A threonine sits at the centre of our site, on a helix beside a patch of aromatic side chains, with arginines and lysines around the rim. It belongs to our target, bS16, a protein of the bacterial small ribosomal subunit.

Here is the target: MVRLRLRRMGAKKAPFFRVVAAEASSPRDGRFIEVLGHYNPTKDPQIIELKEDRIRYWLGVGAQPSDTVRSLFRQKGLLKQDQNEDAQPEDAESDAPSEE

And here is the starting design, a helical minibinder of 83 residues: ESLLDRAIRRFVREAARIARRIRSGEEASRFMEIISEEARRFVIRYAGREPDEEDIEDFAVLLLFRDAEMAADHLRRIIERLR

The predicted pose of the binder on its target:
């Protein structure tokens, strides 16, 4: 099972995190499959960068986000959109003349 | 409401108040150090065991995200898993 989690990088007094896809059995600081973004809480404003297409891929194949990643994705609008976007997809704009 | 739930709510409310006043990266870093130690002690007190460092760090990050409700839920799950 693949999980999406924060992986701590940086020094103890200068925390920096990567969002990664990793096997659920992997240690937090062990191997991971793919880097999906990063979070730097030491800046003002905080830096949050996410690879949306890669995140949507992993969510679509059933990867489970941790609580922190879920909170982060919700703030960036990734969770609700990835499940509900298909209600009226882009191609459906021609298709949803029921438009709309 | 259990004594644990009330204790969690009080702890998280105060921690969230502090997090909202953070204005710099240095303050955020100091907050994470302090809150991680406080949360670690909290978990030991109510669960009787050392929490995973990752779980404690995630709690601190949720407070930096200003998601106090999820931070409280997260802390409760840590303690219940360890009991």

Every structure and binding effect we discuss is a computed prediction, with no experiment behind it. That threonine is the target's Thr68, and the binder lays its third helix across it. Mutations are always in the binder, and each trial builds on the best design so far, which we call the parent.

We begin with Glu54Leu, Phe65Leu and Asp67Gln together, and the result is a large predicted loss. In the parent, Glu54 rests against the target's Arg28, and Phe65 against Tyr39, Thr68 and Leu72. The binder's Asp67 hydrogen-bonds to the target's Ser71 and pairs with Arg74. The variant has no reliable placement, and we cannot divide the blame among the mutations.

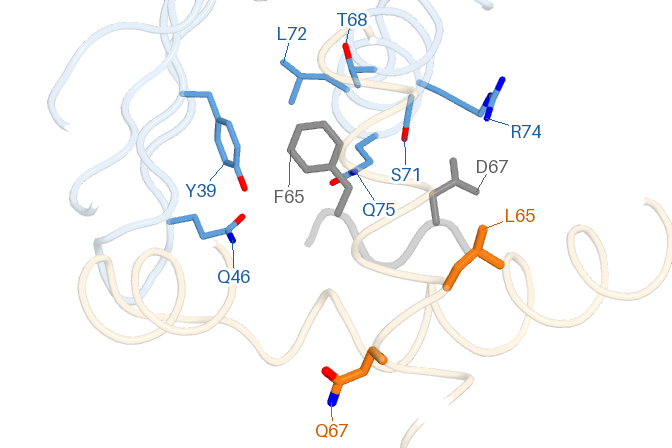
Phe65Leu and Asp67Gln laid onto the parent's pose near the target's Tyr39, Ser71 and Arg74, with old side chains gray, new ones orange and target residues blue. Throughout, dashed lines are the polar contacts of just the one model drawn; a bond that most other predictions lack is treated as absent in the text.

For Glu57Tyr, the predicted effect is negative. Glu57, on the third helix, touches the target's Phe17 and forms salt bridges with Arg8 and Arg28. With tyrosine the docking becomes uncertain, probably because a neutral ring cannot replace that charge pairing.

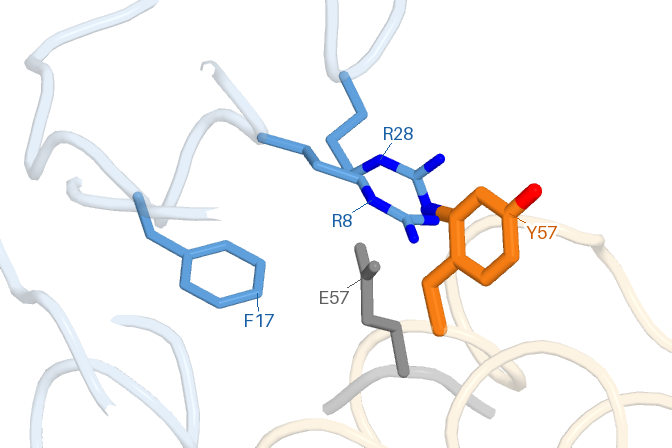
Glu57Tyr with the target's Arg8, Phe17 and Arg28.

Glu54Asp leaves the prediction essentially unchanged. The shorter acid still lies against the target's Arg28 and now forms a salt bridge with it, yet this brings no advantage, and we keep glutamate.

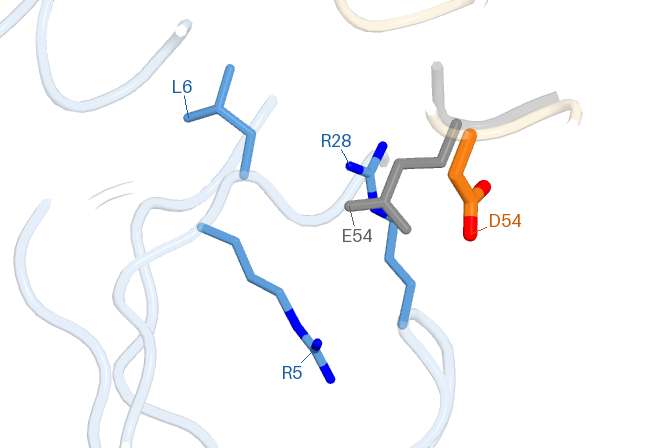
Glu54Asp with the target's Arg5, Leu6 and Arg28.

Arg23Asn is also neutral in the prediction. Both side chains only graze the target's Asp44 from a binder loop, so there seems little to lose.

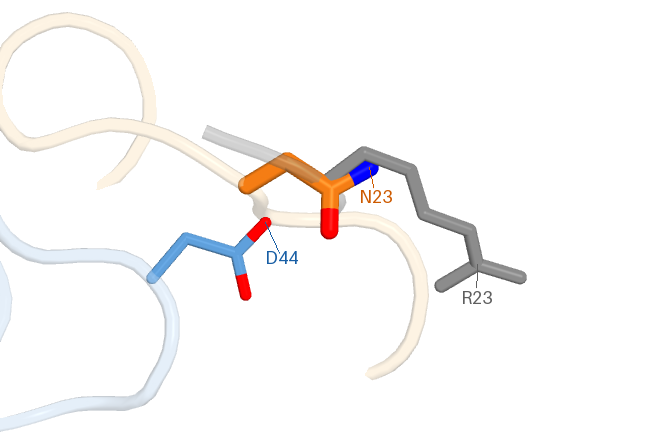
Arg23Asn beside the target's Asp44.

Leu62Glu brings a large predicted loss. Leu62, on the third helix, covers the target's Asp67 and Thr68, and the variant finds no dependable binding mode. We can infer a double cost, with nonpolar packing removed and a negative charge placed beside another.

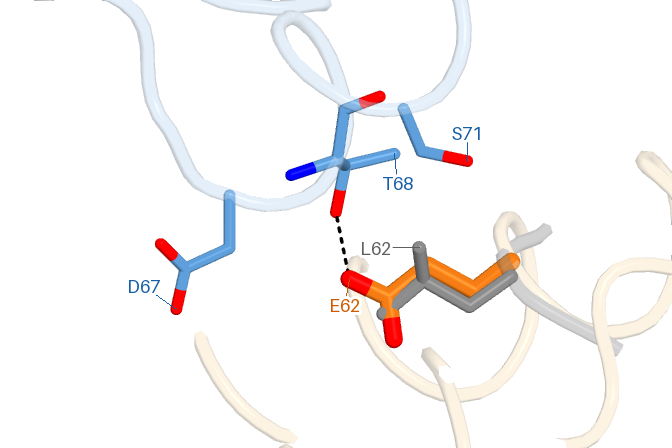
Leu62Glu with the target's Asp67, Thr68 and Ser71.

With Glu53Ala, Leu62Gln and Leu64Gln, the predicted effect is strongly negative. In the parent, Glu53 has no lasting contact, and Leu64 only brushes the target's Tyr39, Pro41 and Gln46. The complex is no longer well defined. Losing the packing of Leu62 is a plausible cause, though this combination cannot isolate it.

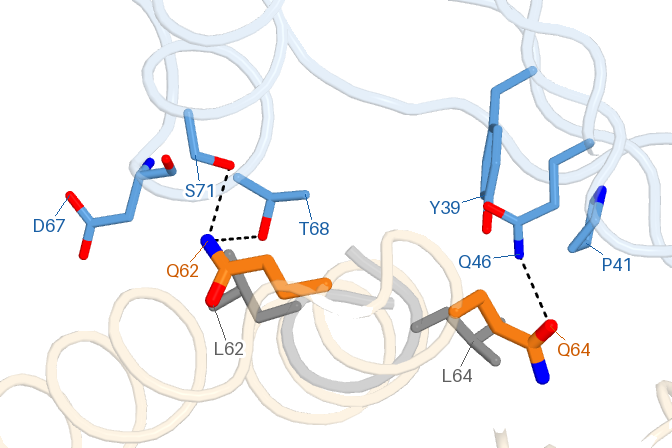
Leu62Gln and Leu64Gln with the target's Tyr39, Pro41, Asp67 and Thr68.

Ser29Phe makes no real predicted difference. On the second helix, serine hardly reaches the target's Lys13 and Pro15, whereas the ring lies against both and against Lys12. Added contact at the rim does not necessarily pay.

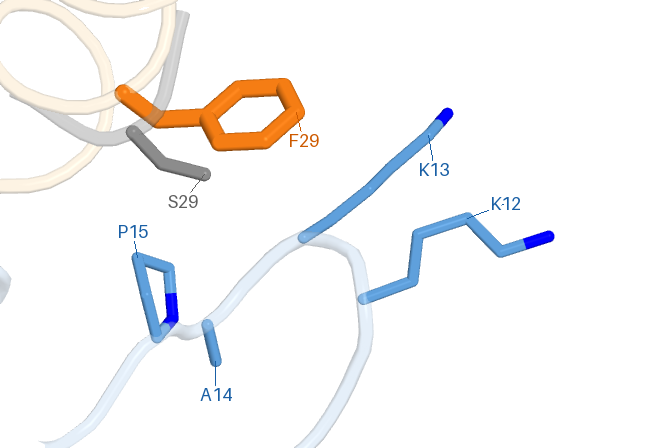
Ser29Phe with the target's Lys12, Lys13 and Pro15.

Leu62Ala gives a predicted loss. The leucine's contact with the target's Asp67 and Thr68 gives way to an uncertain pose. Alanine adds no charge, which suggests that the leucine's nonpolar bulk matters in itself.

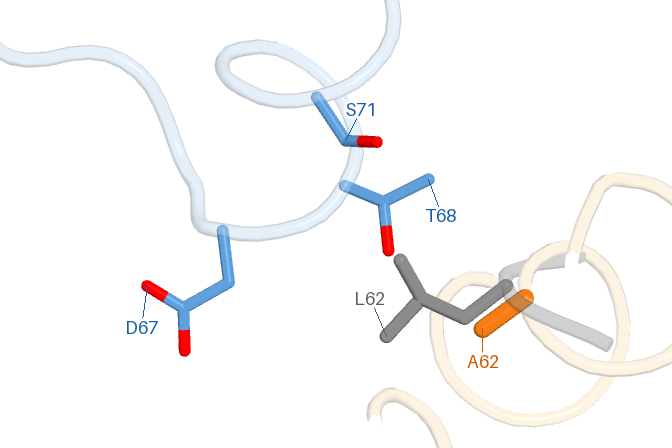
Leu62Ala with the target's Asp67, Thr68 and Ser71.

Combining Glu57Met, Leu62Asn and His74Lys produces a large predicted loss. It removes the acid that pairs with the target's Arg8 and Arg28, the leucine over Thr68, and a fourth-helix histidine that hydrogen-bonds to the target's Asp67. No convincing complex emerges, and any of these mutations could contribute.

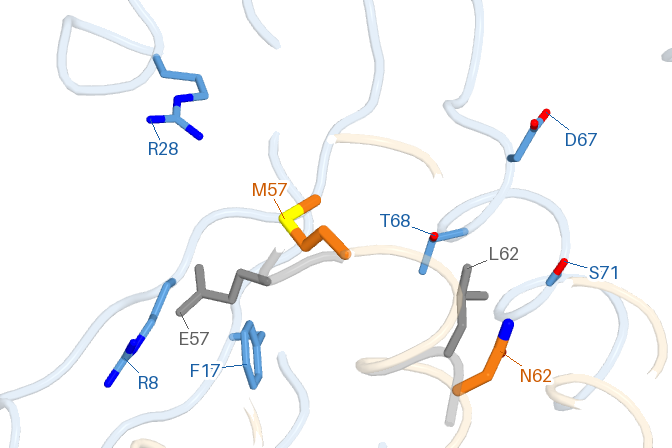
Glu57Met and Leu62Asn with the target's Arg8, Arg28, Asp67 and Thr68.

For Ser29Trp, the predicted effect is negligible. Tryptophan settles against the target's Lys13 and Pro15, which serine only skims. As with phenylalanine, a ring fits without helping, so serine stays.

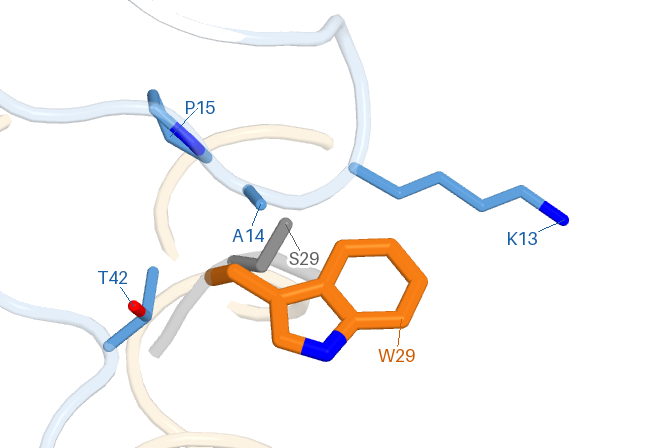
Ser29Trp with the target's Lys13, Ala14 and Pro15.

Glu69Arg yields a predicted gain. Neither side chain at this fourth-helix position keeps in touch with the target, so the contacts do not explain the result. We carry Arg69 forward in a new parent.

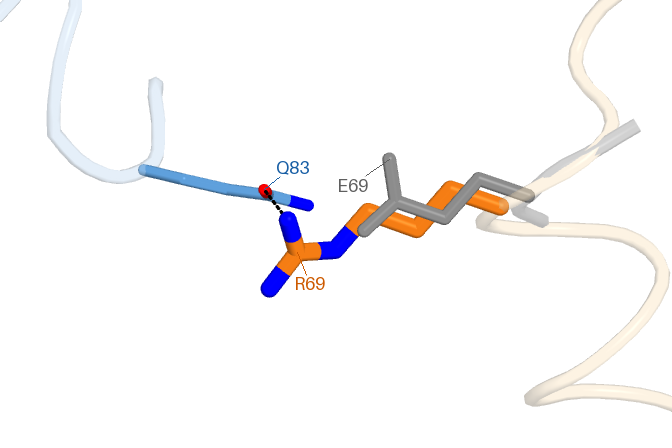
Glu69Arg with the target's Gln83.

The predicted effect of Ala28Gly is negative. Alanine, on the second helix, lightly touches the target's Pro41, and glycine loses even that. Glycine also tends to loosen helices, which may be part of the cost.

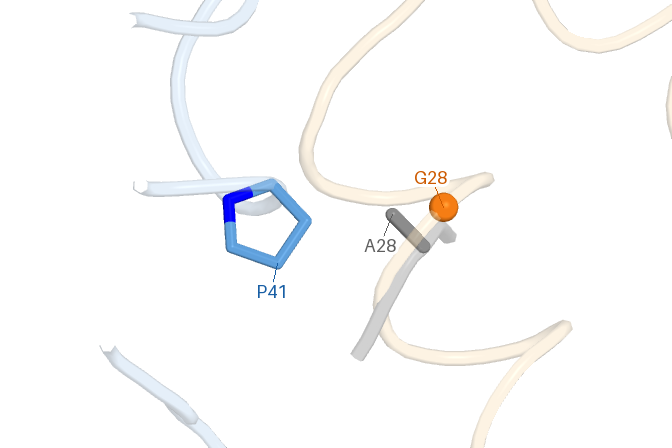
Ala28Gly near the target's Pro41.

Glu33Arg, Glu54Met and Leu62Tyr together show a large predicted loss. The parent's Glu33 just reaches the target's Lys12 and Lys13, Glu54 meets Arg28, and Leu62 covers Asp67 and Thr68. The variant cannot be placed with confidence. Removing acids near basic residues could hurt, as could forcing a ring into the leucine's space, but we cannot separate these effects.

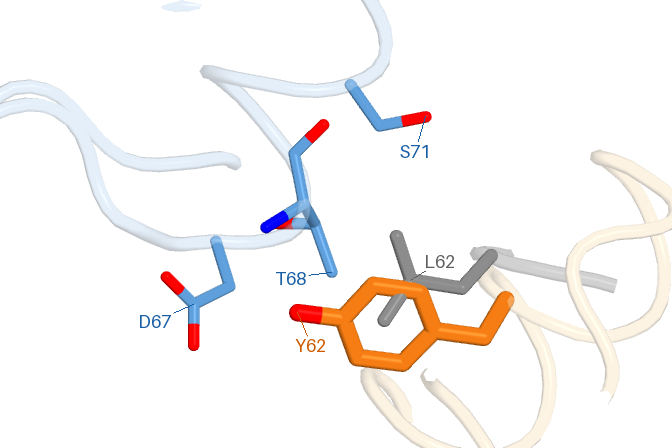
Leu62Tyr with the target's Asp67, Thr68 and Ser71.

Ala28Val leaves the prediction about level. Valine turns alanine's glancing touch on the target's Pro41 into proper packing, but that alone is not enough to displace the parent.

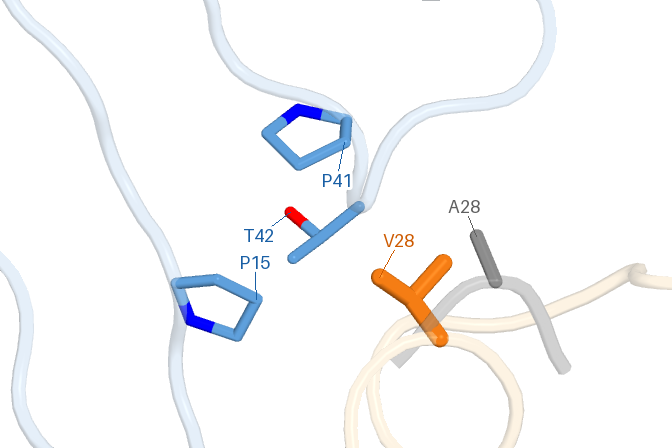
Ala28Val with the target's Pro15, Pro41 and Thr42.

Val61Lys comes with a large predicted loss. In this parent, Val61 nestles from the third helix among the target's Leu6, Phe17 and Thr68. With lysine there is no trustworthy pose, most likely because a charge is costly to bury in such a nonpolar pocket.

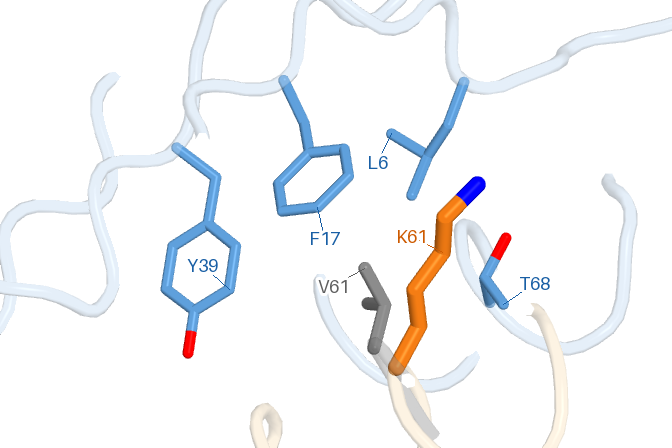
Val61Lys with the target's Leu6, Phe17, Tyr39 and Thr68.

For Phe65Gln, the predicted effect is positive. Glutamine keeps the ring's packing against the target's Tyr39, Thr68 and Leu72, and adds hydrogen bonds to Ser71 and the backbone of Thr68. Its own backbone bonds to the target's Tyr39 and Gln75. Next door, the binder's Leu64 now leans on Pro41 and makes backbone hydrogen bonds to Tyr39 and Gln46. This pocket apparently offers polar partners that phenylalanine leaves unused, and Gln65 joins the parent.

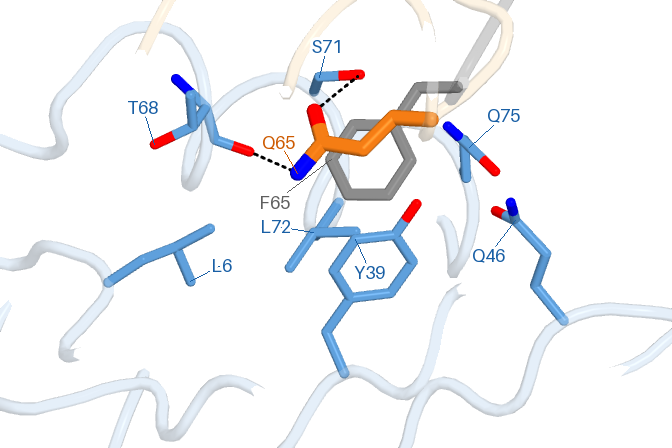
Phe65Gln with the target's Tyr39, Thr68, Ser71, Leu72 and Gln75.

Ala28Val, Val61Ile and Ile78Thr together give a predicted gain. Ala28 lies against the target's Pro15 in this parent, and valine extends that contact to Pro41 and Thr42. Ile61 keeps valine's hold on Phe17 and Thr68 while also reaching Leu6. Position 78 stays clear of the target with either side chain. Fuller packing may be the reason, but no single mutation earns the credit, and Ala28Val alone was neutral in an earlier parent. We keep all three.

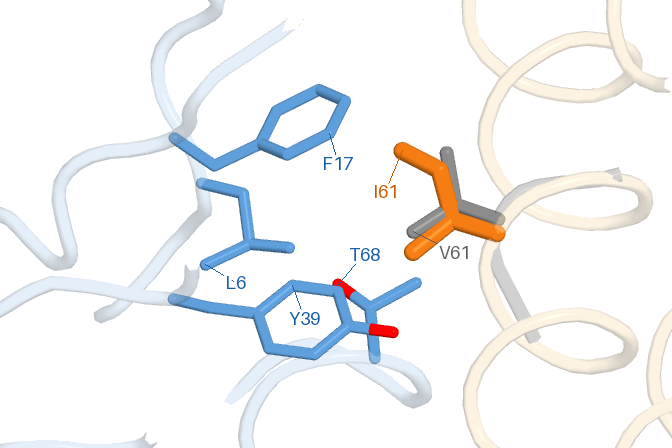
Val61Ile with the target's Leu6, Phe17, Tyr39 and Thr68.

That makes our best design overall, carrying Ala28Val, Val61Ile, Phe65Gln, Glu69Arg and Ile78Thr. It shows a large predicted gain over the start, with a confidently modelled interface.

Its sequence is: ESLLDRAIRRFVREAARIARRIRSGEEVSRFMEIISEEARRFVIRYAGREPDEEDIEDFAILLLQRDARMAADHLRRTIERLR

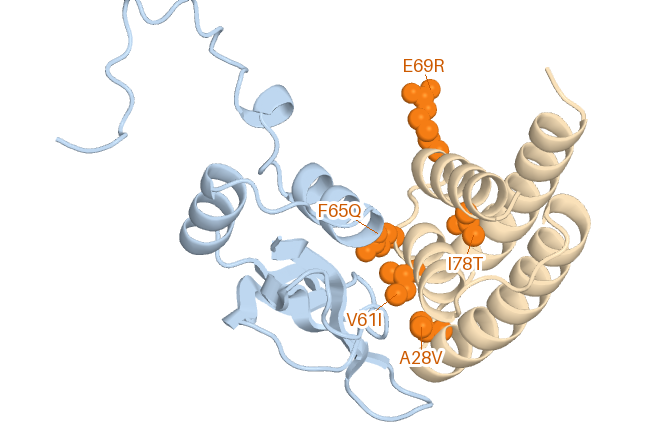
The whole final complex, with the target pale blue, the binder pale orange and side chains that differ from the start as orange spheres.

So what does this target want? The predictions favor a nonpolar centre on the binder's third helix, with a branched aliphatic side chain at 61 against the target's Leu6, Phe17 and Thr68, and leucine at 62 over the target's Asp67 and Thr68. At 65 they favor glutamine, which can both pack and hydrogen-bond among the target's Tyr39, Thr68, Ser71 and Leu72.

Around that centre, they favor an acid at 57, facing the target's Arg28. The best design also pairs its Glu26, Glu54 and Asp67 with the target's Lys13, Arg5 and Arg74, respectively, and its His74 and Arg77 with the target's Asp67, although no trial isolates the value of those pairings. Alanine or valine suits position 28 beside the target's prolines, and arginine is preferred at 69 for reasons we cannot see in the contacts.

The predictions argue against burying a charge at 61, shrinking or charging the leucine at 62, trading the acid at 57 for a ring, and putting glycine at 28. Large rings at 29 add contact at the rim, but no predicted benefit.